The target is a winged helix DNA-binding domain-containing protein from Microbacterium, possibly just one domain of it. The binder is a 119-residue nanobody.

Target sequence: MNGTTWLSGANADSPRVSPVHRVRLAPAAARLWRVVAPDGRVIGHLQALGDGPSVRWVAKRFHVASRAFRELGEFWSADDAVQSLLFAR

Starting nanobody: QVQLVESGGGLVQAGGSLRLSCGASGTISDLLPMGWYRQASGKQRELVASINSGGRTNYADSVKGRFTISRDNAKNTVYLQMNSLKPEDTAVYYCKAVAYRGRIYYDYWGQGTQVTVSS

A model of the two together, with the target as the first chain:
Amino acid sequence: MNGTTWLSGANADSPRVSPVHRVRLAPAAARLWRVVAPDGRVIGHLQALGDGPSVRWVAKRFHVASRAFRELGEFWSADDAVQSLLFAR
Amino acid sequence: QVQLVESGGGLVQAGGSLRLSCGASGTISDLLPMGWYRQASGKQRELVASINSGGRTNYADSVKGRFTISRDNAKNTVYLQMNSLKPEDTAVYYCKAVAYRGRIYYDYWGQGTQVTVSS
Repeated sequence: MNGTTWLSGANADSPRVSPVHRVRLAPAAARLWRVVAPDGRVIGHLQALGDGPSVRWVAKRFHVASRAFRELGEFWSADDAVQSLLFAR
Repeated sequence: QVQLVESGGGLVQAGGSLRLSCGASGTISDLLPMGWYRQASGKQRELVASINSGGRTNYADSVKGRFTISRDNAKNTVYLQMNSLKPEDTAVYYCKAVAYRGRIYYDYWGQGTQVTVSS
């Protein structure tokens, strides 16, 4: 095979994150994933904006007191977005 | 228990450079991202830069191209090289580290080091 073997029909903008963060990504909706810590807590969300090579990743954190998501920023890679969530949590 | 100690702050003229260091000591198992926040007088603390154990870096837009974060995993030390300093960079700089232990993330903060950039 000449490249990465993916699930047949997989979306090319699916998140790729380093295992060094120790998180799991769980689908929450189309183009939205929960970032899950090893103890099962959700530490934030990733949202894909756009598609193809121009895709951006929005890191969001839910604030219980305000019952609202706050955006931490937009990133060119999902891995950078996850690092931001982990560092800022 | 992890203790973080910052050093390298000081007074510098605009256009100058400083290098901050932050050493981690204590029970240093799995240190994950380390990095820097800063807080200017009267403002909210803001992220400056982070670097994970694999060397991947993040920067605030306001410092990209001027600041460089680096990490020596053998010494559990993170550095911030600050070039082309501006008066807007004046702040207390805080080191932060995230440790992973017992399947739980722990946050540790340094006491802060003052950086003052005069015009």

The site combines a helical stretch of the target, Asp79 to Phe87, with nearby Arg89 and the segments around Arg22 and Pro38. Numbering is sequential along each chain, with no antibody scheme applied. Structures and outcomes alike are computed rather than measured.

Each step modifies the reference, meaning the best design so far. Substituted residues always belong to the binder, and the partners they touch belong to the target.

## Step 1: Position 50

Ser50Ile replaces a CDR2 serine that hydrogen bonds to the target's Gln83 and lies against Phe87. Predicted binding improves, and this becomes the reference. Isoleucine contacts Gln83, Ser84 and Phe87, while the binder's Asn58 picks up a hydrogen bond to Gln83. The likely benefit is better nonpolar cover for Phe87, with Gln83 still satisfied.

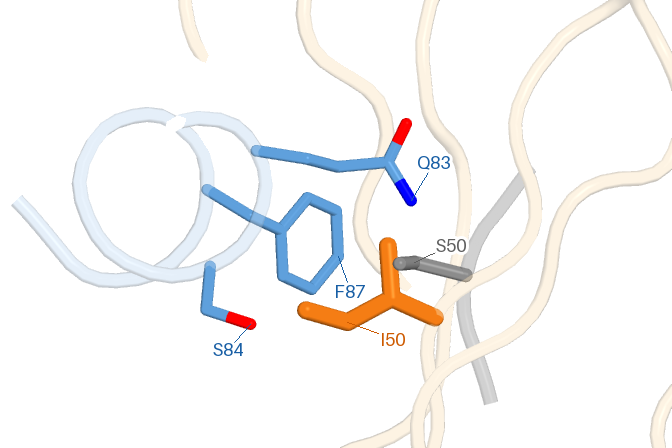
Ser50Ile beside Gln83, Ser84 and Phe87, with the old side chain gray, the new one orange and target residues blue. Dashes in these pictures mark polar contacts in a single prediction; the text follows the consensus of the predictions, so the two can differ.

## Step 2: Positions 52 and 105

Asn52Ser shortens a hydrogen-bond partner of Gln83. Tyr105His changes a CDR3 ring that touches Ala37, Pro38, Leu86 and Arg89 and bonds to the His21 backbone. According to the model, the pair decreases binding. The pose shifts, serine hardly reaches Gln83, and histidine keeps the His21 bond and meets Arg22 but loses Ala37 and Pro38. Either loss could be responsible.

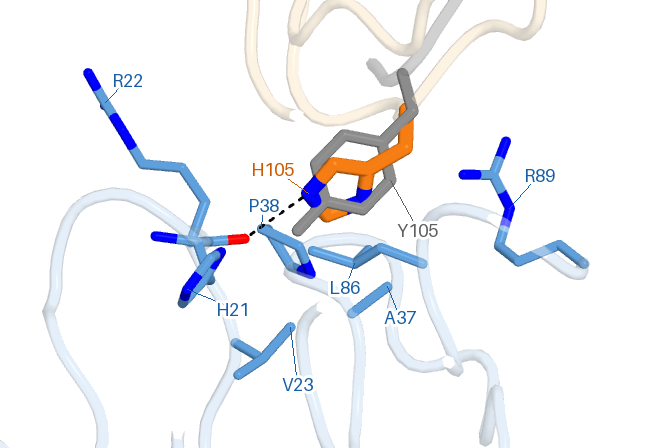
Tyr105His among His21, Arg22, Ala37, Pro38 and Leu86.

## Step 3: Positions 58 and 96

Asn58Ser alters a residue touching Phe75 and bonded to Gln83. Lys96Arg replaces a lysine that lies along Phe87 and bonds to its backbone, near the like charge of Arg89. Carrying both, the nanobody is probably a weaker binder than the reference. No reliable pose emerges, so I can only suggest that serine is too short or arginine too bulky.

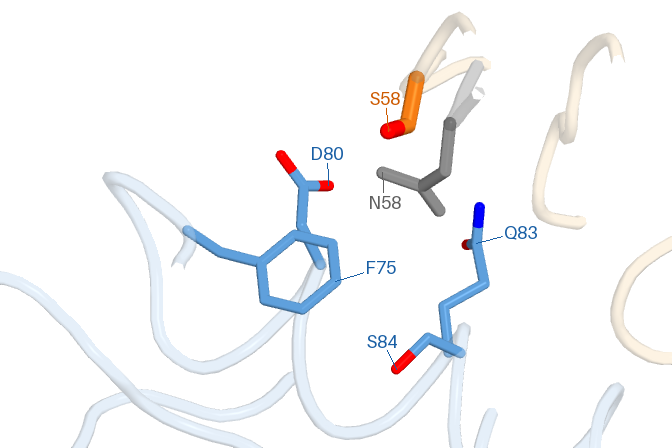
Asn58Ser near Phe75, Asp80 and Gln83.

## Step 4: Positions 52 and 105

Asn52Leu removes the amide bonded to Gln83, and Tyr105Arg replaces the ring between Pro38 and Leu86. This is expected to weaken the complex, and the binder's placement becomes uncertain. Leucine's side chain cannot hydrogen bond, and arginine would bring positive charge close to the target's Arg22 and Arg89.

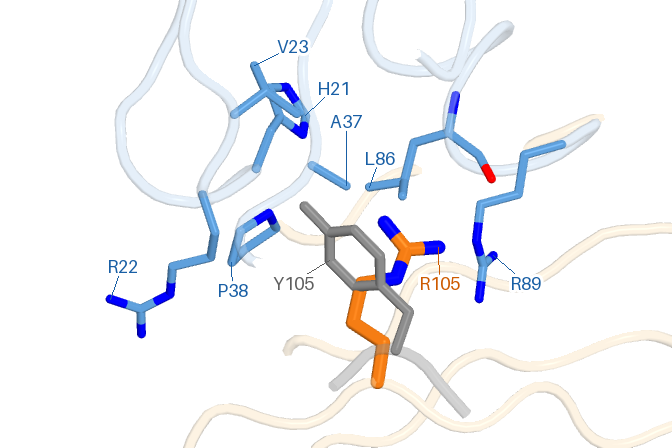
Tyr105Arg laid onto the earlier pose, near Arg22, Leu86 and Arg89.

## Step 5: Positions 56 and 96

Arg56Tyr replaces a salt bridge partner of Asp80 that also bonds to Ser77, while Lys96Val shortens the lysine on Phe87. Together they sharply decrease predicted affinity. There is no dependable pose to inspect, but neither the salt bridge nor the bond to the Phe87 backbone could survive.

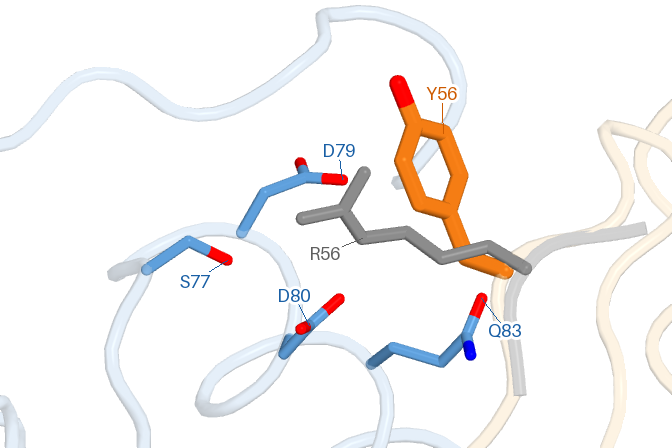
Arg56Tyr laid onto the earlier pose, near Ser77, Asp79 and Asp80.

## Step 6: Positions 50 and 52

Ile50Thr changes the contact with Gln83, Ser84 and Phe87, and Asn52Leu changes the neighbouring bond to Gln83. The variant loses affinity in the prediction and has no settled pose. It plausibly sacrifices both nonpolar cover for Phe87 and a polar partner for Gln83.

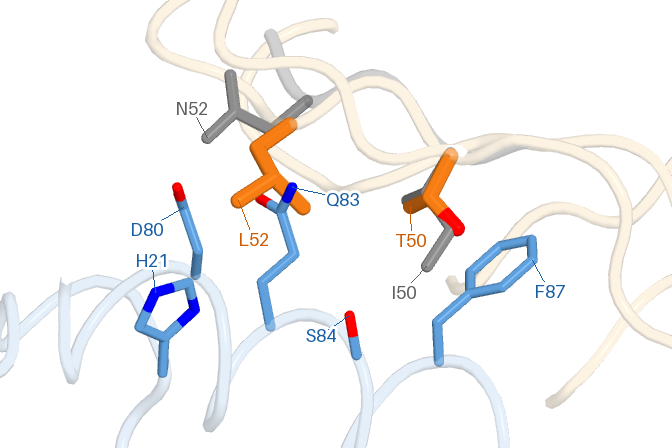
Asn52Leu and Ile50Thr laid onto the earlier pose, beside Gln83, Ser84 and Phe87.

## Step 7: Positions 96 and 105

Lys96Arg and Tyr105Arg replace the lysine on Phe87 and the ring against Leu86. Predicted binding is greatly weakened relative to the reference. The model cannot place the binder, perhaps because two bulky cations would crowd the target's Arg89.

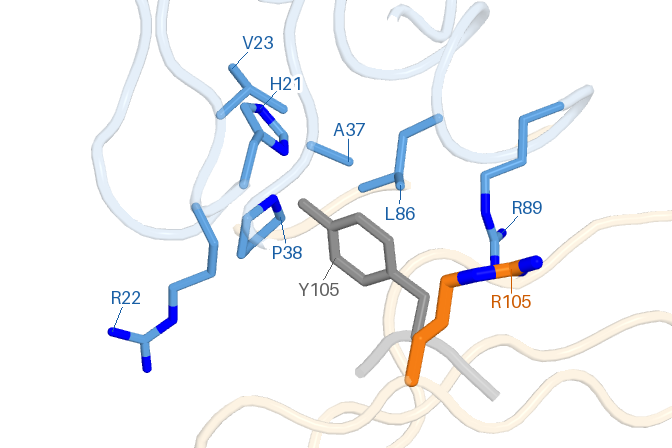
Tyr105Arg laid onto the earlier pose, among Arg22, Pro38, Leu86 and Arg89.

## Step 8: Positions 35, 56 and 103

Gly35Ser and Arg103Gln alter residues that graze Phe87 and Pro38, respectively, and Arg56Gly removes the side chain paired with Asp80. According to the model, binding decreases steeply, leaving no trustworthy pose. The missing salt bridge is one suspect, and crowding at position 35 is another.

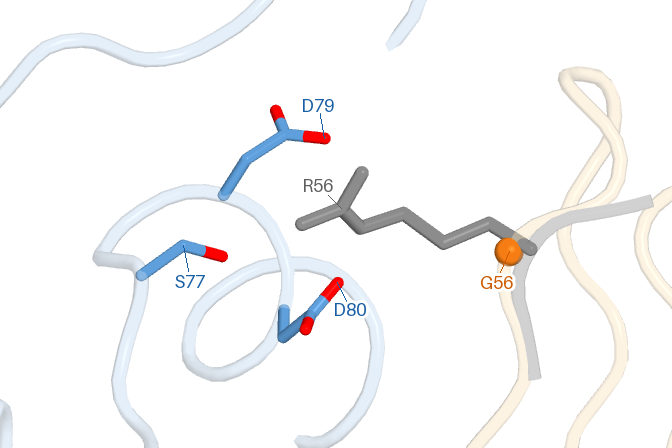
Arg56Gly laid onto the earlier pose, near Ser77, Asp79 and Asp80.

## Step 9: Positions 35, 105 and 107

Gly35Phe adds a ring beside Phe87, Tyr105Glu replaces the ring against Pro38 and Leu86, and Asp107Asn neutralizes the salt bridge partner of Arg89. Carrying these, the nanobody is probably a much weaker binder. With the pose undetermined, a clash, a buried carboxylate and a lost ion pair all remain possible causes.

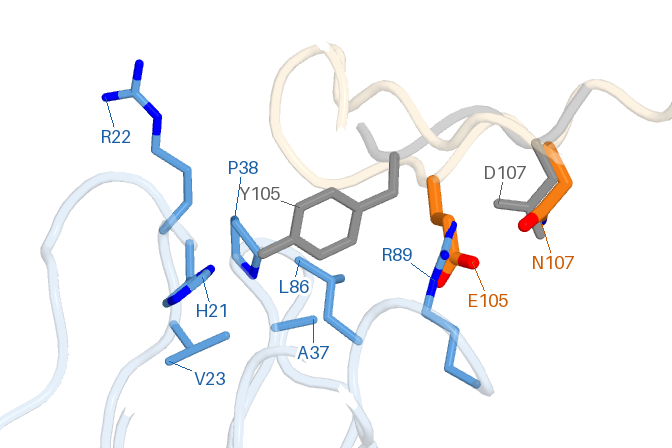
Tyr105Glu and Asp107Asn laid onto the earlier pose, near Pro38, Leu86 and Arg89.

## Step 10: Positions 100 and 105

Tyr100Leu changes a contact with Arg22 and Pro38, and Tyr105Phe removes the hydroxyl bonded to the His21 backbone. The pair is expected to strengthen the complex greatly, and becomes the reference.

Leu100 keeps both partners. Phe105 gives up the His21 bond but adds Arg22 and Val23 to the ring's contacts. Elsewhere, the binder's Leu32 meets Arg22, Arg56 pairs with Asp79, and Arg103 bonds to the Pro38 backbone. My reading is that nonpolar side chains seat better here, though neither substitution can take the credit alone.

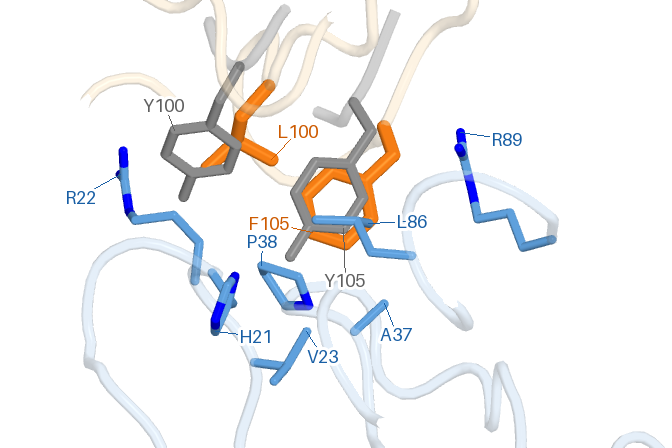
Tyr105Phe and Tyr100Leu among Arg22, Val23, Ala37, Pro38 and Leu86.

## Step 11: Positions 32, 50 and 53

Leu32Met alters a contact with Arg22, Ile50Leu reshapes the side chain on Gln83, Ser84 and Phe87, and Ser53Val changes a residue just brushing Val20. These decrease predicted affinity. Methionine adds His21 and valine remains marginal, while leucine loses Ser84. Shape may therefore matter at position 50 as well as hydrophobicity.

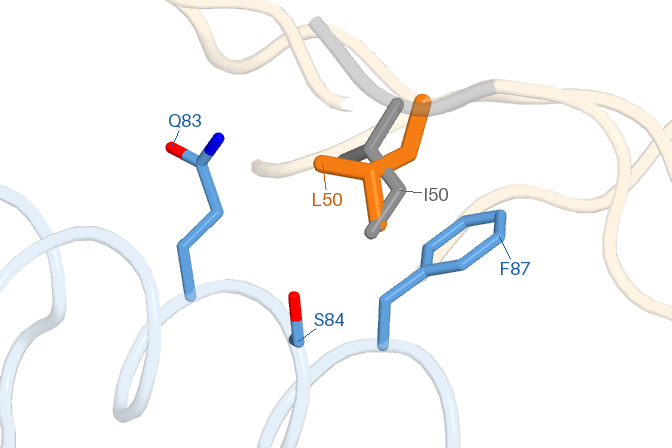
Ile50Leu beside Gln83, Ser84 and Phe87.

## Step 12: Positions 50, 57 and 105

Ile50Ser restores serine beside Phe87, Thr57Ile changes a faint contact with Asp80 and Gln83, and Phe105Lys replaces the ring between Pro38 and Leu86. The variant loses much of its modelled affinity and has no credible pose. Reversing step 1 probably hurts, as would a cation between the target's arginines.

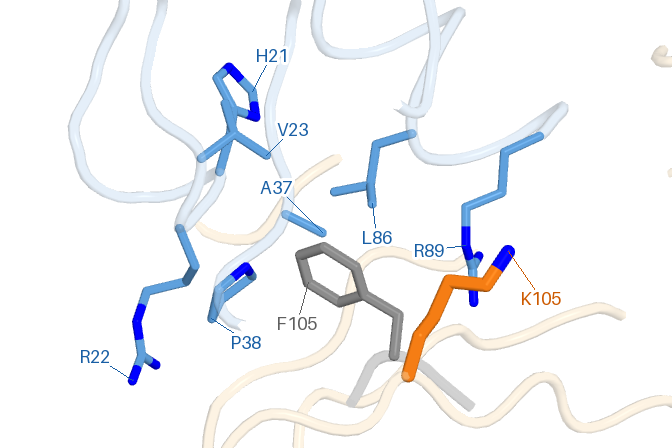
Phe105Lys laid onto the earlier pose, near Arg22, Leu86 and Arg89.

## Step 13: Positions 103, 105 and 106

Arg103Leu replaces a residue that touches and bonds to Pro38 and Asp39. Phe105Glu swaps the adjacent ring for an acid, and Tyr106Asn alters a slight contact with Arg89. Predicted binding is severely weakened, with no reliable placement. Despite the arginines nearby, glutamate seems a poor substitute for a ring, although the other changes may contribute.

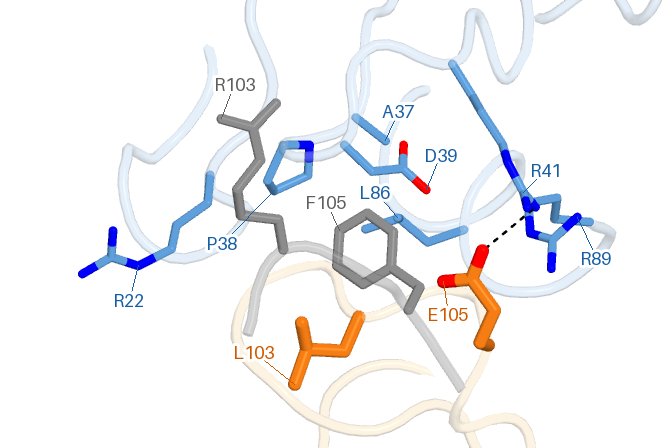
Phe105Glu and Arg103Leu near Pro38, Asp39, Leu86 and Arg89.

## Step 14: Position 35

Gly35Leu alone adds a side chain where glycine skims Phe87. According to the model, it decreases binding drastically, and no convincing pose remains. Since the serine and phenylalanine variants also fared badly, I infer that Phe87 needs the room glycine leaves.

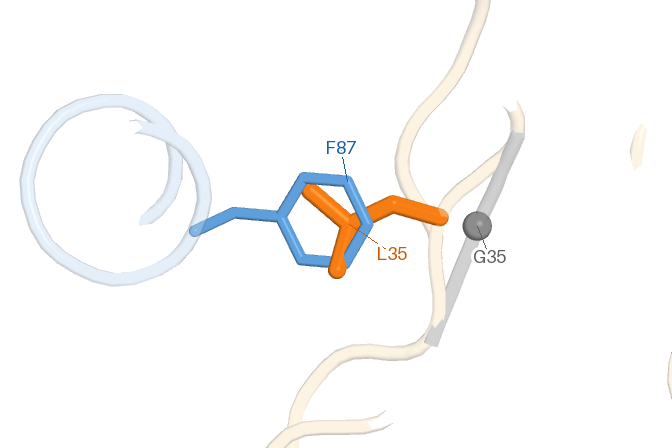
Gly35Leu laid onto the earlier pose, beside Phe87.

## Step 15: Position 33

Pro33Glu replaces a CDR1 proline resting against Leu86 and Phe87. Carrying it, the nanobody is probably a far weaker binder, and its position is unresolved. A carboxylate would be costly to bury against these hydrophobic residues, and the loop may also miss proline's rigidity.

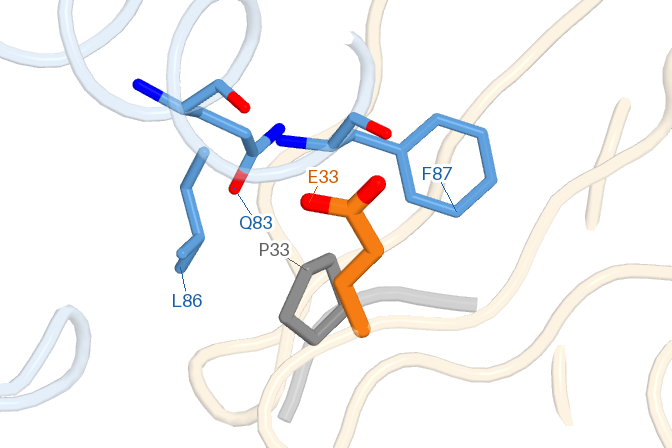
Pro33Glu laid onto the earlier pose, near Gln83, Leu86 and Phe87.

## Step 16: Positions 32, 58 and 96

Leu32Val shortens a contact with Arg22, Asn58Tyr enlarges a residue touching Asp80 and bonded to Gln83, and Lys96Glu reverses the charge beside Phe87. These are expected to weaken the complex greatly. No clear pose results, but glutamate could not donate lysine's hydrogen bond, and tyrosine may be too large.

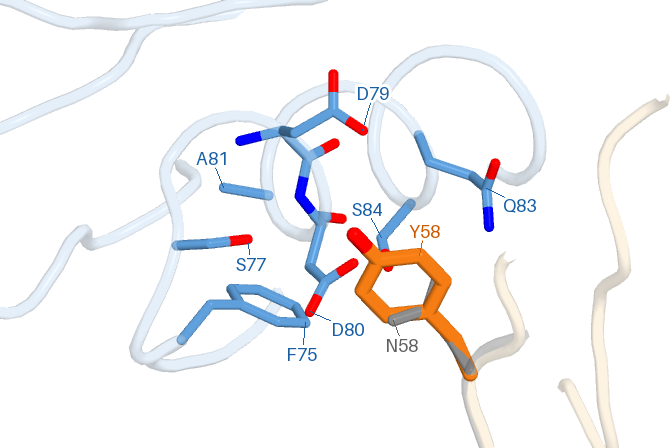
Asn58Tyr laid onto the earlier pose, near Phe75, Asp80 and Gln83.

## Step 17: Positions 96 and 105

Lys96Gln changes the partner of the Phe87 backbone, and Phe105Leu replaces the ring spanning Val23, Pro38 and Leu86. Predicted affinity falls sharply. The binder adopts a different pose, with Gln96 at the target's Arg34 and Leu105 at Val42, Phe62 and Phe69. This suggests that one or both original residues help anchor the reference pose.

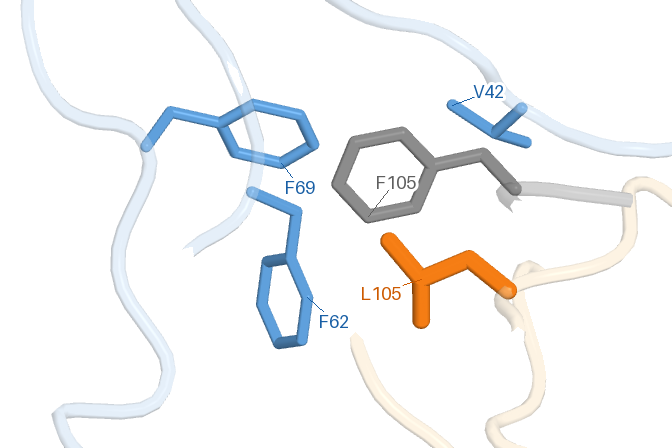
Phe105Leu near Val42, Phe62 and Phe69, with the old binder laid onto the new pose.

## Step 18: Positions 57, 58 and 104

Thr57Lys and Ile104Ala change marginal contacts, the first with Asp80 and Gln83 and the second with Asp39. Asn58Ile replaces the amide touching Asp80 and bonded to Gln83. The variant gains affinity in the prediction and becomes the reference.

Ile58 lies against Asp80 and Gln83, Lys57 makes no persistent contact, and Ala104 remains peripheral. The binder's Arg56 loses its bridge to Asp79. A snug fit at position 58 is plausible, but the contacts do not clearly explain the gain.

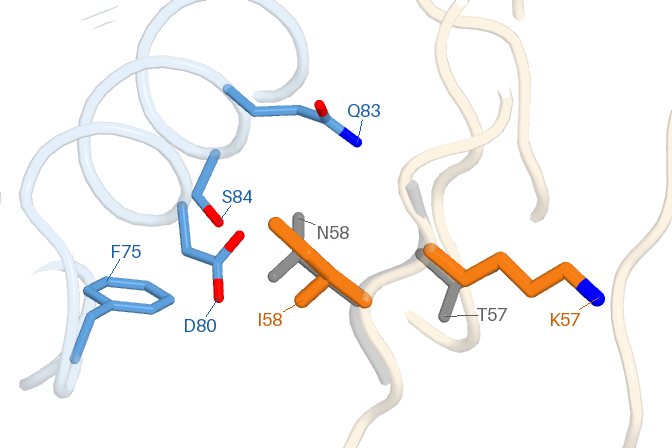
Asn58Ile and Thr57Lys near Phe75, Asp80, Gln83 and Ser84.

## Step 19: Positions 32, 100 and 106

Leu32Ile alters a contact with Arg22 and Leu86, Leu100Tyr restores tyrosine at Arg22 and Pro38, and Tyr106Phe changes a residue grazing Arg89. Predicted binding is greatly weakened. Ile32 loses steady contact, Tyr100 keeps only Arg22, and Phe106 stays marginal. The binder's Arg103 also releases Pro38 and Asp39. As in step 10, leucine at position 100 accompanies closer engagement by Arg103, perhaps by letting CDR3 settle.

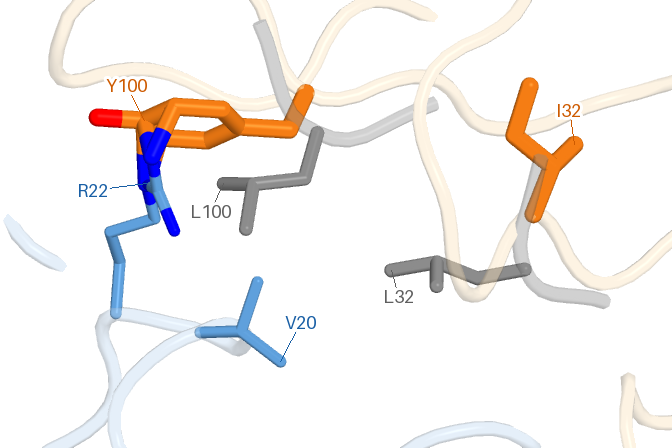
Leu100Tyr and Leu32Ile near Val20 and Arg22, with the old binder laid onto the new pose.

## What the target wants

The best design comes from step 18 and carries Ser50Ile, Thr57Lys, Asn58Ile, Tyr100Leu, Ile104Ala and Tyr105Phe. It is predicted to bind far better than the start, with a confidently modelled interface.

Final nanobody: QVQLVESGGGLVQAGGSLRLSCGASGTISDLLPMGWYRQASGKQRELVAIINSGGRKIYADSVKGRFTISRDNAKNTVYLQMNSLKPEDTAVYYCKAVALRGRAFYDYWGQGTQVTVSS

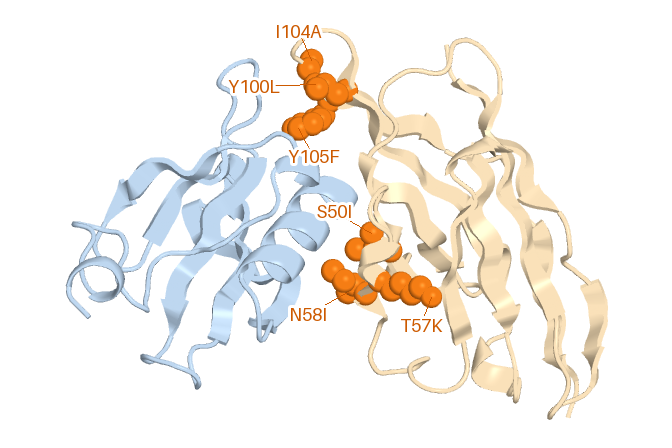
The final complex, with the target pale blue, the binder pale orange and side chains that differ from the start as orange spheres.

The predictions favor a nonpolar cradle for the target's Phe87, built from the binder's Pro33, Tyr37, Leu47, Ile50 and Val98, with Gly35 leaving room and Lys96 reaching the Phe87 backbone. They also favor phenylalanine at binder position 105, between the target's Val23, Pro38 and Leu86, and leucines at 32 and 100 against Arg22.

Around these sit polar contacts, each given binder first: Asn52 with Gln83, Arg56 with Asp80, Arg103 with Pro38 and Asp39, Asp107 with Arg89, and Asp30 with Arg22. Isoleucine appears to suit position 58.

The predictions argue most directly against bulk at position 35 and an acid at 33. Charge at 105, smaller polar residues at 50, and replacing Asn52, Arg56 or Lys96 also look unfavorable, though mostly on the evidence of combined substitutions.